# Design review: an antibody Fv against a PRC-barrel domain protein

The target is a PRC-barrel domain protein from Nitrososphaeria, possibly a single domain of the full protein.

Target sequence: MSTDNNVDFADVIKKEARGINDADLGEVQEVRQDNVITKTGVVDKEVYSIPKNLVEKYEGHNLWFRVTKEEAENLYKVKD

Starting Fv, heavy and light variable domains: VH: QVQLQESGPGLVKPSQTLSLTCSFSGFSLSTSGTLSGWIRQPSGKGLEWLAYILSDGSTSYNPSLKSRLTISKDTSKNQVSLKITSVTAADTAVYFCARQESKSPQYWGQGTLVTVSS VL: DIQMTQSTSSLSASVGDRVTITCRASQRIFKSLAWYQQKPGKAVKLLIYYADELKSGVPSRFSGSGSGTDYTLTISSLQQEDFATYFCQQDLEYPWTFGQGTKLEIK

In silico complex, binder last:
């Protein structure tokens, strides 16, 4: 049984997005119906669109994803 | 050099479980930053993503079908498998495996036809 | 889900013609769009990704353009081997959805 959305997605805007091995996936910018949009810092700005079903947990100030940094860059990157 | 080959039953009766296997050569399923998965095409219709599996074993399923789908991998055999339970005639399609190393699947198998019929 | 619409299901053209195939997304997809070529009995072939980037090995007569919700695939001078079905796909939001396809038939 998959637990859908134990995460309060209304609360995650501007929280830290973290991946596998504590990867920095940036900050949550937008929550879409099925994806979370994140954006990394000011110098090397990257935008990712990551499926909600890859969220592992929401704890404190962090939204954790079952995604490596390399997966985000290769599979989920949004071109501006 | 990269090759994908689907293997499937050809014919499956309604209510049974459809099992598919994709054998990969020319790369390892353990390569980080990539995914492998399954796409199908019913006769005369469009393509539909079913499921994919990441190198770390994380899975993602098409929500419209996810209760009936199981994707798994066997890295020692370099294979990815898909099961679809409780099949009906609507599951009749050509089934493709695919591998994605960037933002779109670059490698596809030739497809295997599965017909669901009494 | 983001719906992808190819308004033309089939198109007839002659060798040497310039052909344009269109694809519309139900919402903005920020150039997260790919084009594929499908021929019977053959593996599906990726042509274009990120809306306008040509995959290595694809002939330069193929090009893509567009932004927002409206995207096009252009074949600048149609060849005999381009007779196929062409699909667009959005890859912004999973499930990554496809257009229904445009079958290109040679007169």
């Amino acid at each position: 049984m998959s637990t859908d959305n134990n995460v309060d997605f209304a609360d995650v805007i501007k929280k830290e997005a973290r991946g596998i091995n504590d990867a920095d996936l940036g900050e949550v910018q937008e929550v879409r119906q099925d994806n979370v949009i994140t954006k990394t810092g000011v110098v090397d700005k990257e935008v990712y669109s990551i499926p909600k079903n890859l969220v592992e947990k929401y704890e404190g100030h962090n939204l954790w994803f079952r995604v490596t940094k390399e997966e985000a860059e290769n599979l989920y990157k949004v071109k501006d | 050099q990269v090759q994908l080959q689907e293997s499937g039953p050809g014919l499956v009766k309604p209510s049974q479980t459809l099992s598919l296997t994709c054998s990969f050569s020319g790369f390892s399923l353990s390569t980080s930053g990539t995914l492998s998965g399954w796409i199908r095409q019913p006769s005369g219709k469009g393509l539909e993503w079913l499921a994919y599996i990441l190198s770390d074993g994380s899975t993602s399923y098409n929500p419209s079908l996810k209760s009936r789908l199981t994707i798994s991998k066997d890295t020692s055999k370099n294979q990815v498998s898909l099961k679809i339970t409780s099949v009906t005639a609507a599951d009749t399609a050509v089934y493709f495996c695919a591998r994605q190393e960037s933002k779109s699947p670059q490698y596809w198998g030739q497809g295997t036809l599965v017909t669901v019929s009494s | 889900d983001i719906q992808m619409t190819q308004s033309t299901s089939s198109l007839s053209a002659s060798v040497g013609d310039r052909v344009t195939i269109t694809c519309r997304a139900s919402q903005r997809i920020f150039k997260s769009l790919a084009w594929y070529q499908q021929k019977p009995g053959k593996a599906v072939k990726l042509l274009i990704y990120y809306a306008d980037e040509l995959k290595s090995g694809v002939p330069s007569r193929f090009s893509g353009s567009g932004s927002g919700t409206d995207y096009t695939l252009t074949i600048s001078s149609l060849q005999q081997e381009d007779f196929a079905t062409y699909f667009c796909q959005q890859d912004l939001e999973y499930p990554w959805t496809f257009g229904q396809g445009t079958k290109l038939e040679i007169k």

Numbering runs sequentially along each chain, without an antibody scheme. Every structure and every effect on binding here comes from computational prediction, not measurement.

The heavy chain covers a helical stretch of the target from Glu70 to Tyr76. The light chain meets the target's tail at Lys77 to Lys79, its loop at Arg32 to Asp34, and its strand residues Asn35 and Ser49. Each variant is built on, and compared with, the best design so far, called the template.

## Heavy Gly33 to Ile and light Tyr50 to Phe

Heavy Gly33 in CDR-H1 hydrogen bonds through its backbone to target Asn74. Light Tyr50 in CDR-L2 bonds to the target's Lys77 backbone and rests against Lys79. Predicted binding is about the same, so the template stays.

Ile33 lies against target Glu70 and Asn74, and Phe50 against Lys77 and Lys79. Both hydrogen bonds disappear, perhaps offset by this packing and by new CDR-L1 contacts.

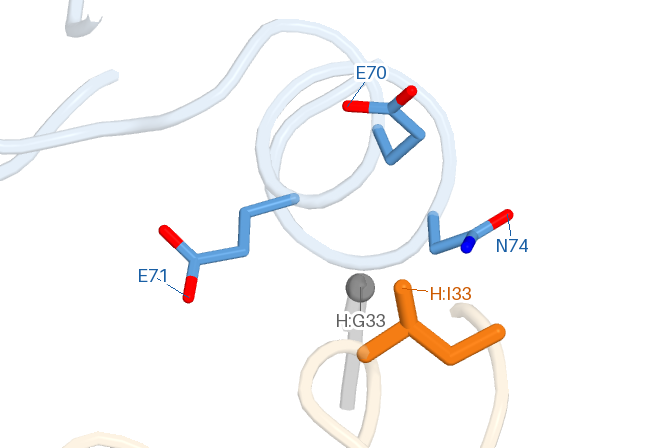
Heavy Gly33 to Ile near target Glu70, Glu71 and Asn74, with the old residue gray, the new orange and the target blue. Here and below, any dashes link polar atoms that lie close in one sampled model; the discussion ignores those that don't recur across predictions.

## Heavy Leu35 to Arg

Leu35 in CDR-H1 sits against target Leu75. The modelled interaction holds level, and the change is not kept. Arginine still reaches Leu75, probably using its aliphatic stem, though three hydrogen bonds elsewhere are lost.

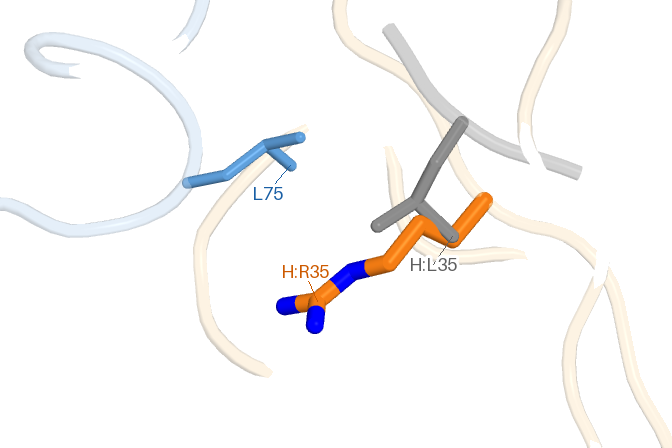
Heavy Leu35 to Arg beside target Leu75.

## Heavy Gly33 to Lys

Lysine replaces the glycine whose backbone bonds to target Asn74. This variant is predicted to bind much like the template, which stays. Lys33 contacts target Glu71 without forming a salt bridge, and hydrogen bonds to Asn74, Glu70 and Asn53 drop out.

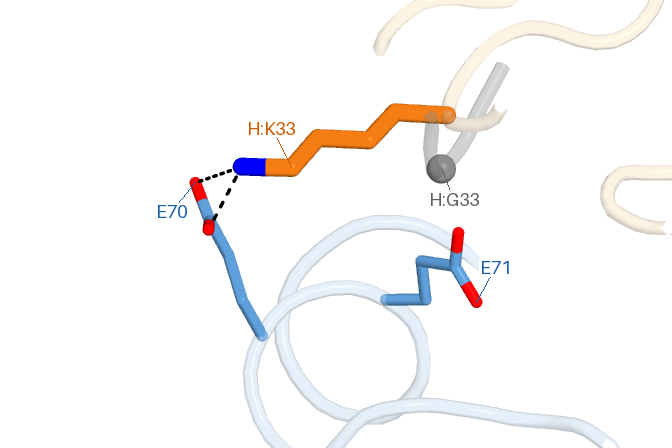
Heavy Gly33 to Lys near target Glu70 and Glu71, with the old binder laid onto the new pose.

## Heavy Ser60 to Glu

Ser60 in CDR-H2 hydrogen bonds to target Asn53. Predicted binding hardly moves, and serine remains. Glutamate keeps the bond and adds some packing, so either polar side chain seems to serve.

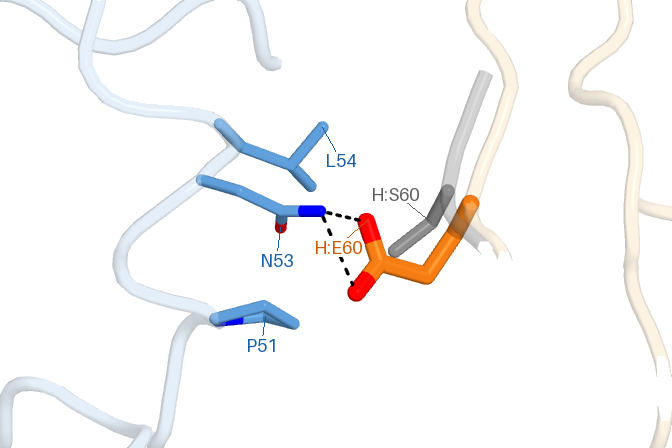
Heavy Ser60 to Glu with target Pro51, Asn53 and Leu54.

## Heavy Gln100 to Glu

Gln100 in CDR-H3 leans on target Leu75. The variant is predicted to bind far worse and is dropped. It has no reliable pose to inspect, but burying a charge beside a hydrophobic leucine is a plausible cost.

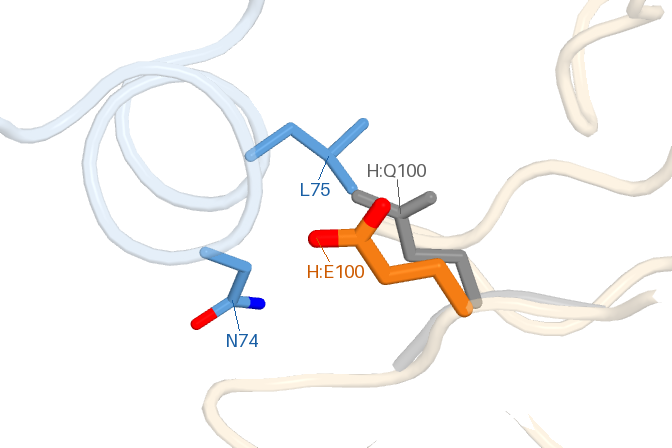
Heavy Gln100 to Glu near target Asn74 and Leu75.

## Heavy Tyr61 to His

Tyr61 in CDR-H2 only grazes target Asn53. The modelled interaction is essentially unchanged, and the template stands. Histidine finds no consistent partner, suggesting a peripheral position.

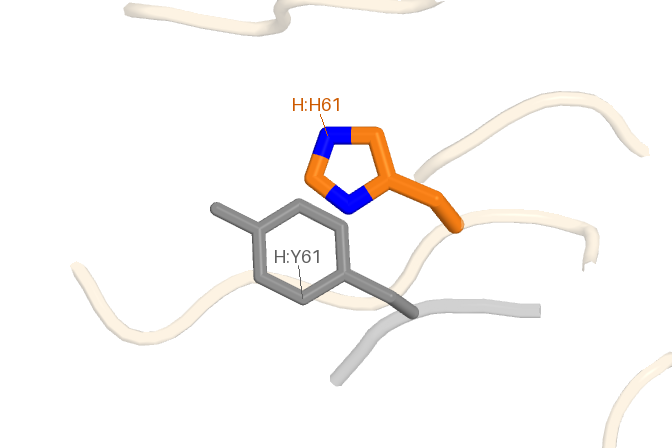
Heavy Tyr61 to His, with no target residue close enough to draw.

## Light Leu92 to Phe and Trp96 to Tyr

In CDR-L3, Leu92 touches target Val78 and bonds through its backbone to Asn35 and Ser49, while Trp96 rests on target Tyr76. The modelled interaction gets stronger, and both changes enter the template.

Phe92 keeps the backbone bonds and spreads across target Arg32, Ile37, Ser49 and Val78, whereas Tyr96 only brushes Pro51 and Tyr76. Fuller packing at light position 92 may explain the gain, but neither change is tested alone.

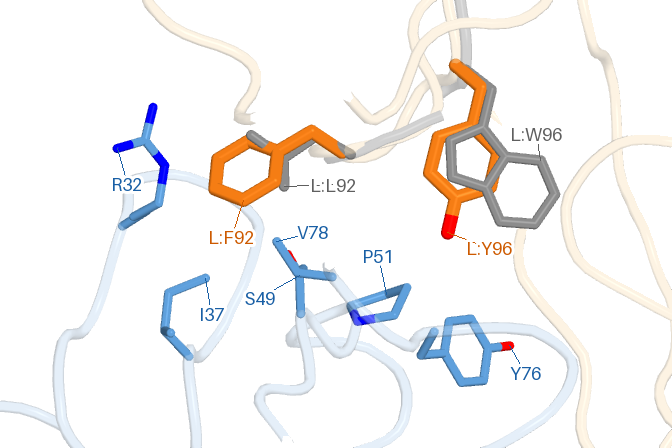
Light Leu92 to Phe and Trp96 to Tyr with target Arg32, Ile37, Ser49, Pro51, Tyr76 and Val78.

## Heavy Thr34 to Ser

Thr34 in CDR-H1 has marginal contact with target Leu75. Removing its methyl group leaves predicted binding similar, and threonine stays. Ser34 merely skims target Glu71 and Leu75, so the methyl probably contributes little.

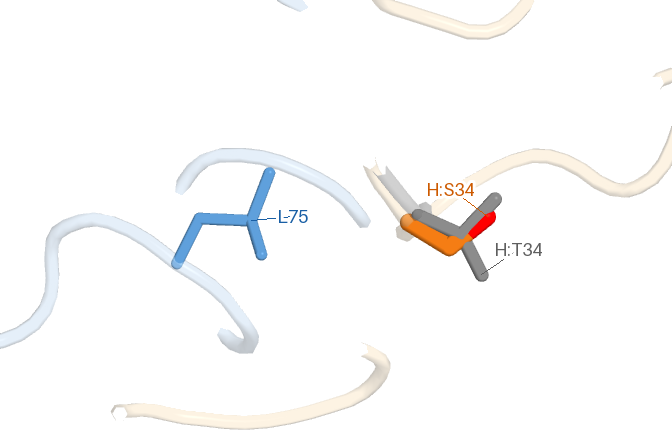
Heavy Thr34 to Ser beside target Leu75.

## Light Phe30 to Leu

Phe30 in CDR-L1 lies loosely by target Val78, Lys79 and Asp80. With leucine, the design is predicted to bind far better and becomes the template.

Leu30 settles against target Val78, and light Glu93 gains a hydrogen bond to the target's Asn35 backbone. The smaller, branched side chain may fit the tail better and let CDR-L3 seat more closely.

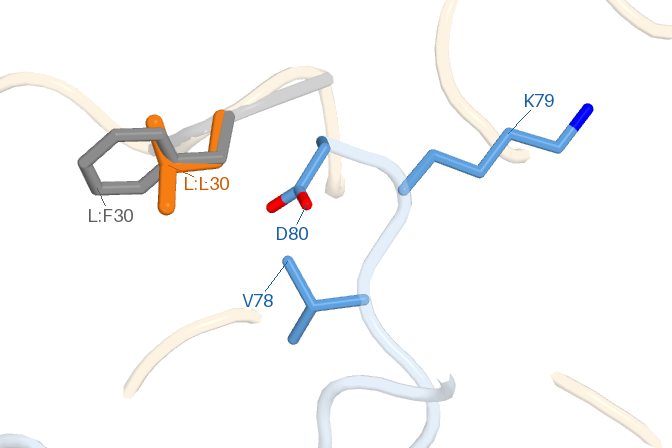
Light Phe30 to Leu with target Val78, Lys79 and Asp80.

## Light Glu93 to Tyr

Glu93 in CDR-L3 forms a salt bridge with target Arg32 and hydrogen bonds to the backbone of Gln33, Asp34 and Asn35. The modelled interaction gets much weaker, so glutamate stays. No dependable pose emerges, likely because a bulky, neutral ring cannot replace a carboxylate held by several backbone amides.

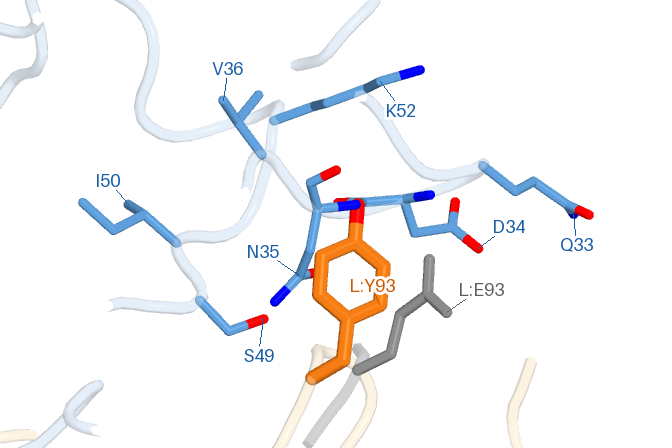
Light Glu93 to Tyr, laid onto the earlier pose, near target Gln33, Asp34, Asn35 and Ser49.

## Light Lys31 to Asp

Lys31 in CDR-L1 has no stable contact with the target. Reversing its charge strengthens the modelled interaction, and Asp31 is carried forward.

Asp31 only just reaches target Lys79, while light Arg28 gains a salt bridge with target Glu30. Relieving repulsion near the lysine-rich tail may help the whole loop settle.

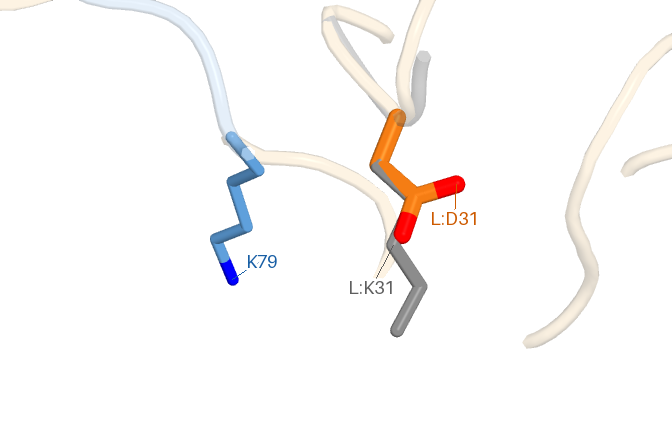
Light Lys31 to Asp near target Lys79.

## Light Tyr50 to Trp

Tyr50 lies against target Lys77 and Lys79 and bonds to the Lys77 backbone. The variant is predicted to bind worse and is set aside.

Trp50 touches both lysines and bonds through its own backbone to Lys79, but the Lys77 bond goes, as does the salt bridge from light Glu53 to target Lys79. The earlier Phe50 variant lacks the Lys77 bond without a net penalty, so bulk may be the greater problem.

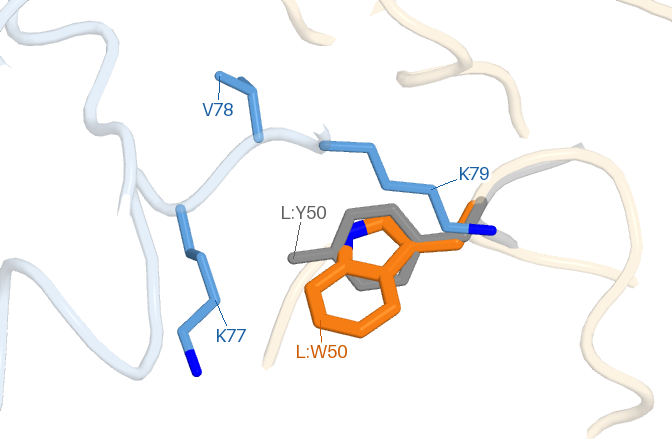
Light Tyr50 to Trp with target Lys77, Val78 and Lys79.

## Light Tyr94 to Asp

Tyr94 in CDR-L3 contacts target Pro51 and bonds through its backbone to Asn35. There is little difference in predicted binding, and tyrosine is retained. Aspartate preserves both contacts, suggesting that the ring is dispensable.

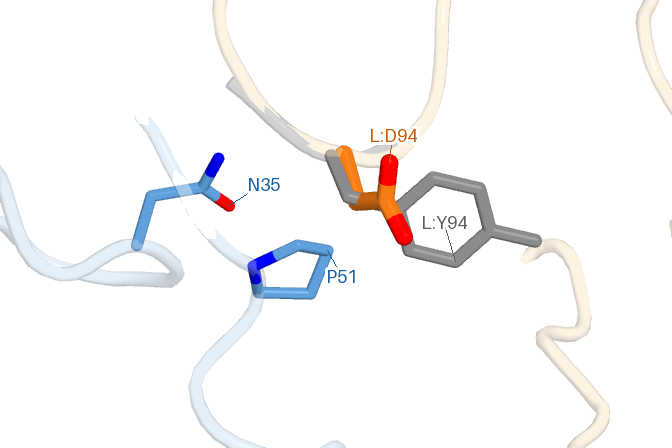
Light Tyr94 to Asp beside target Asn35 and Pro51.

## Light Phe92 to Leu and Tyr96 to Phe

Phe92 spans target Arg32, Ile37, Ser49 and Val78, while Tyr96 sits at the edge of Pro51 and Tyr76. Together the changes make the modelled interaction far weaker, and neither is kept.

Leu92 retains only the Arg32 contact and the Ser49 bond, Phe96 has no lasting contact, and light Arg28 loses target Glu30. Reduced packing is a likely cause, though the missing Tyr96 hydroxyl could also matter.

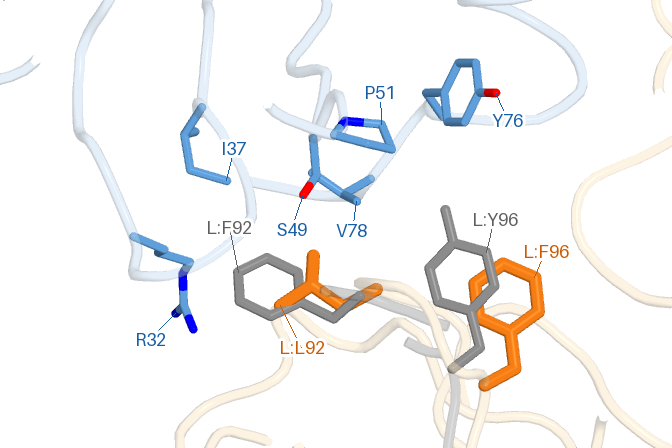
Light Phe92 to Leu and Tyr96 to Phe with target Arg32, Ile37, Ser49, Pro51, Tyr76 and Val78.

## Heavy Ser32 to Thr and light Glu93 to Ile

Heavy Ser32 in CDR-H1 bonds to target Glu70, and light Glu93 grips the target from Arg32 to Asn35. This pair is predicted to bind far worse, leaving the template in place.

Thr32 keeps its bond. Ile93 touches target Arg32 and Asn35 but makes none of glutamate's polar contacts, and the light Arg28 salt bridge also goes. Given the Tyr93 result, losing glutamate is the likelier cause.

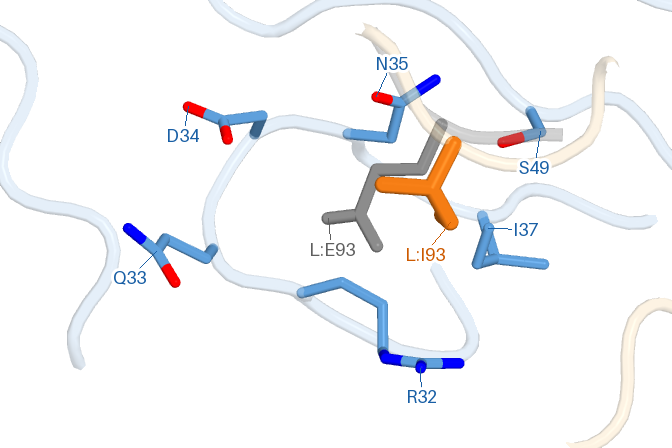
Light Glu93 to Ile near target Arg32, Gln33, Asp34 and Asn35.

## Light Ser32 to Tyr

Ser32 in CDR-L1 makes only glancing contact with target Val78. The modelled interaction weakens sharply, and serine stays. The pose is too uncertain to give contacts, but a large ring may crowd the target's tail.

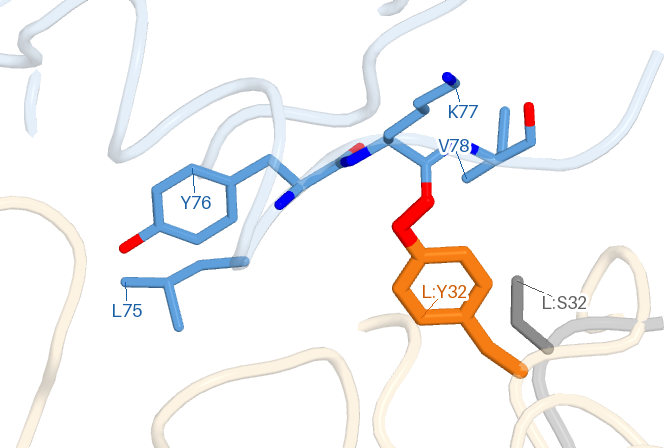
Light Ser32 to Tyr with target Leu75, Tyr76, Lys77 and Val78.

## Light Tyr50 to Asp and Glu53 to Asp

In CDR-L2, Tyr50 engages target Lys77 and Lys79, and Glu53 pairs with the charge of Lys79. The resulting design is predicted to bind worse and is not adopted.

Asp53 keeps the salt bridge. Asp50 contacts target Lys79 but leaves Lys77, and heavy Gln100 parts from target Leu75. Added charge seems not to replace the ring's packing, although the two changes are not separated.

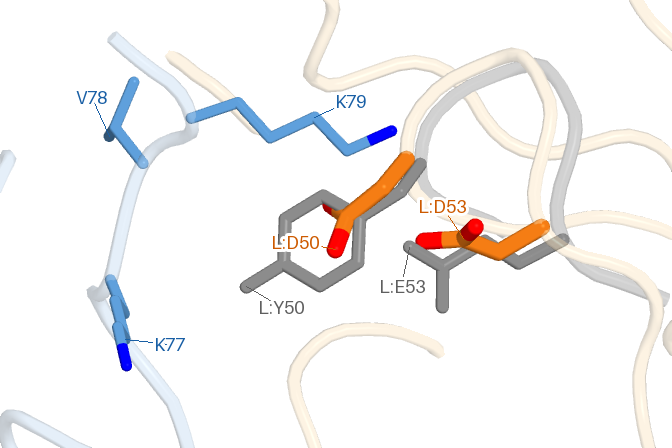
Light Tyr50 to Asp and Glu53 to Asp near target Lys77, Val78 and Lys79.

## Light Phe92 to Tyr

This change adds a hydroxyl to the ring lying among target Arg32, Ile37, Ser49 and Val78. The modelled interaction gets weaker, so phenylalanine remains.

Tyr92 makes the same contacts, which leaves no local explanation. Light Arg28 loses its salt bridge with target Glu30, possibly reflecting a small shift to accommodate the hydroxyl.

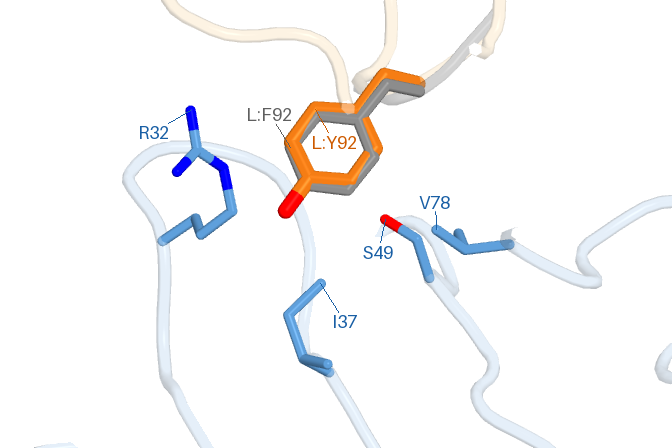
Light Phe92 to Tyr with target Arg32, Ile37, Ser49 and Val78.

## The resulting design and the target's preferences

The best design carries four light chain changes: Phe30 to Leu, Lys31 to Asp, Leu92 to Phe and Trp96 to Tyr. It is predicted to bind far better than the start, with a confidently modelled interface.

Final Fv: VH: QVQLQESGPGLVKPSQTLSLTCSFSGFSLSTSGTLSGWIRQPSGKGLEWLAYILSDGSTSYNPSLKSRLTISKDTSKNQVSLKITSVTAADTAVYFCARQESKSPQYWGQGTLVTVSS VL: DIQMTQSTSSLSASVGDRVTITCRASQRILDSLAWYQQKPGKAVKLLIYYADELKSGVPSRFSGSGSGTDYTLTISSLQQEDFATYFCQQDFEYPYTFGQGTKLEIK

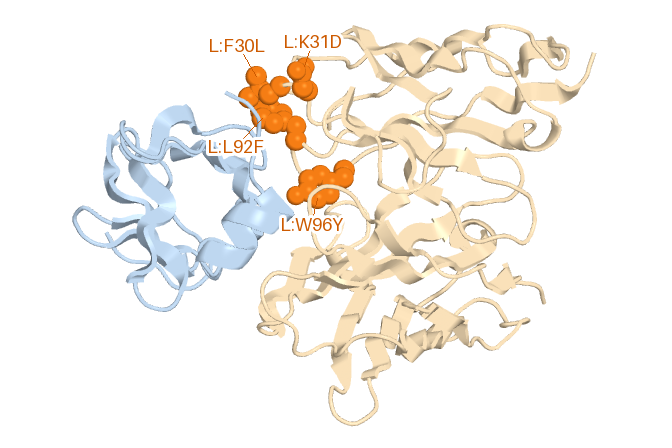
The final complex, with the target pale blue, the binder pale orange and the changed side chains as orange spheres.

The predictions favor an interface anchored by CDR-L3, with light Glu93 holding the target's Arg32 to Asn35 segment and light Phe92 covering target Ile37 and Val78. Phe92 is favored in combination with light Tyr96, whose own contribution is unresolved. Along the target's tail, they favor a light chain with leucine at 30, aspartate at 31, a small residue at 32 and a single aromatic ring at 50. Salt bridges from light Arg28 to target Glu30 and light Glu53 to target Lys79 accompany the best design, though neither is tested alone.

On the heavy chain, the predictions favor neutral Gln100 against target Leu75. Heavy Lys103 and Tyr52 also contact that helix but are untested, while the changes tried at heavy 33, 34, 35, 60 and 61 and light 94 make little difference. The changes to avoid for predicted binding are an acid at heavy 100, a hydrophobic or aromatic replacement for light Glu93, tyrosine at light 32 or 92, and tryptophan at light 50.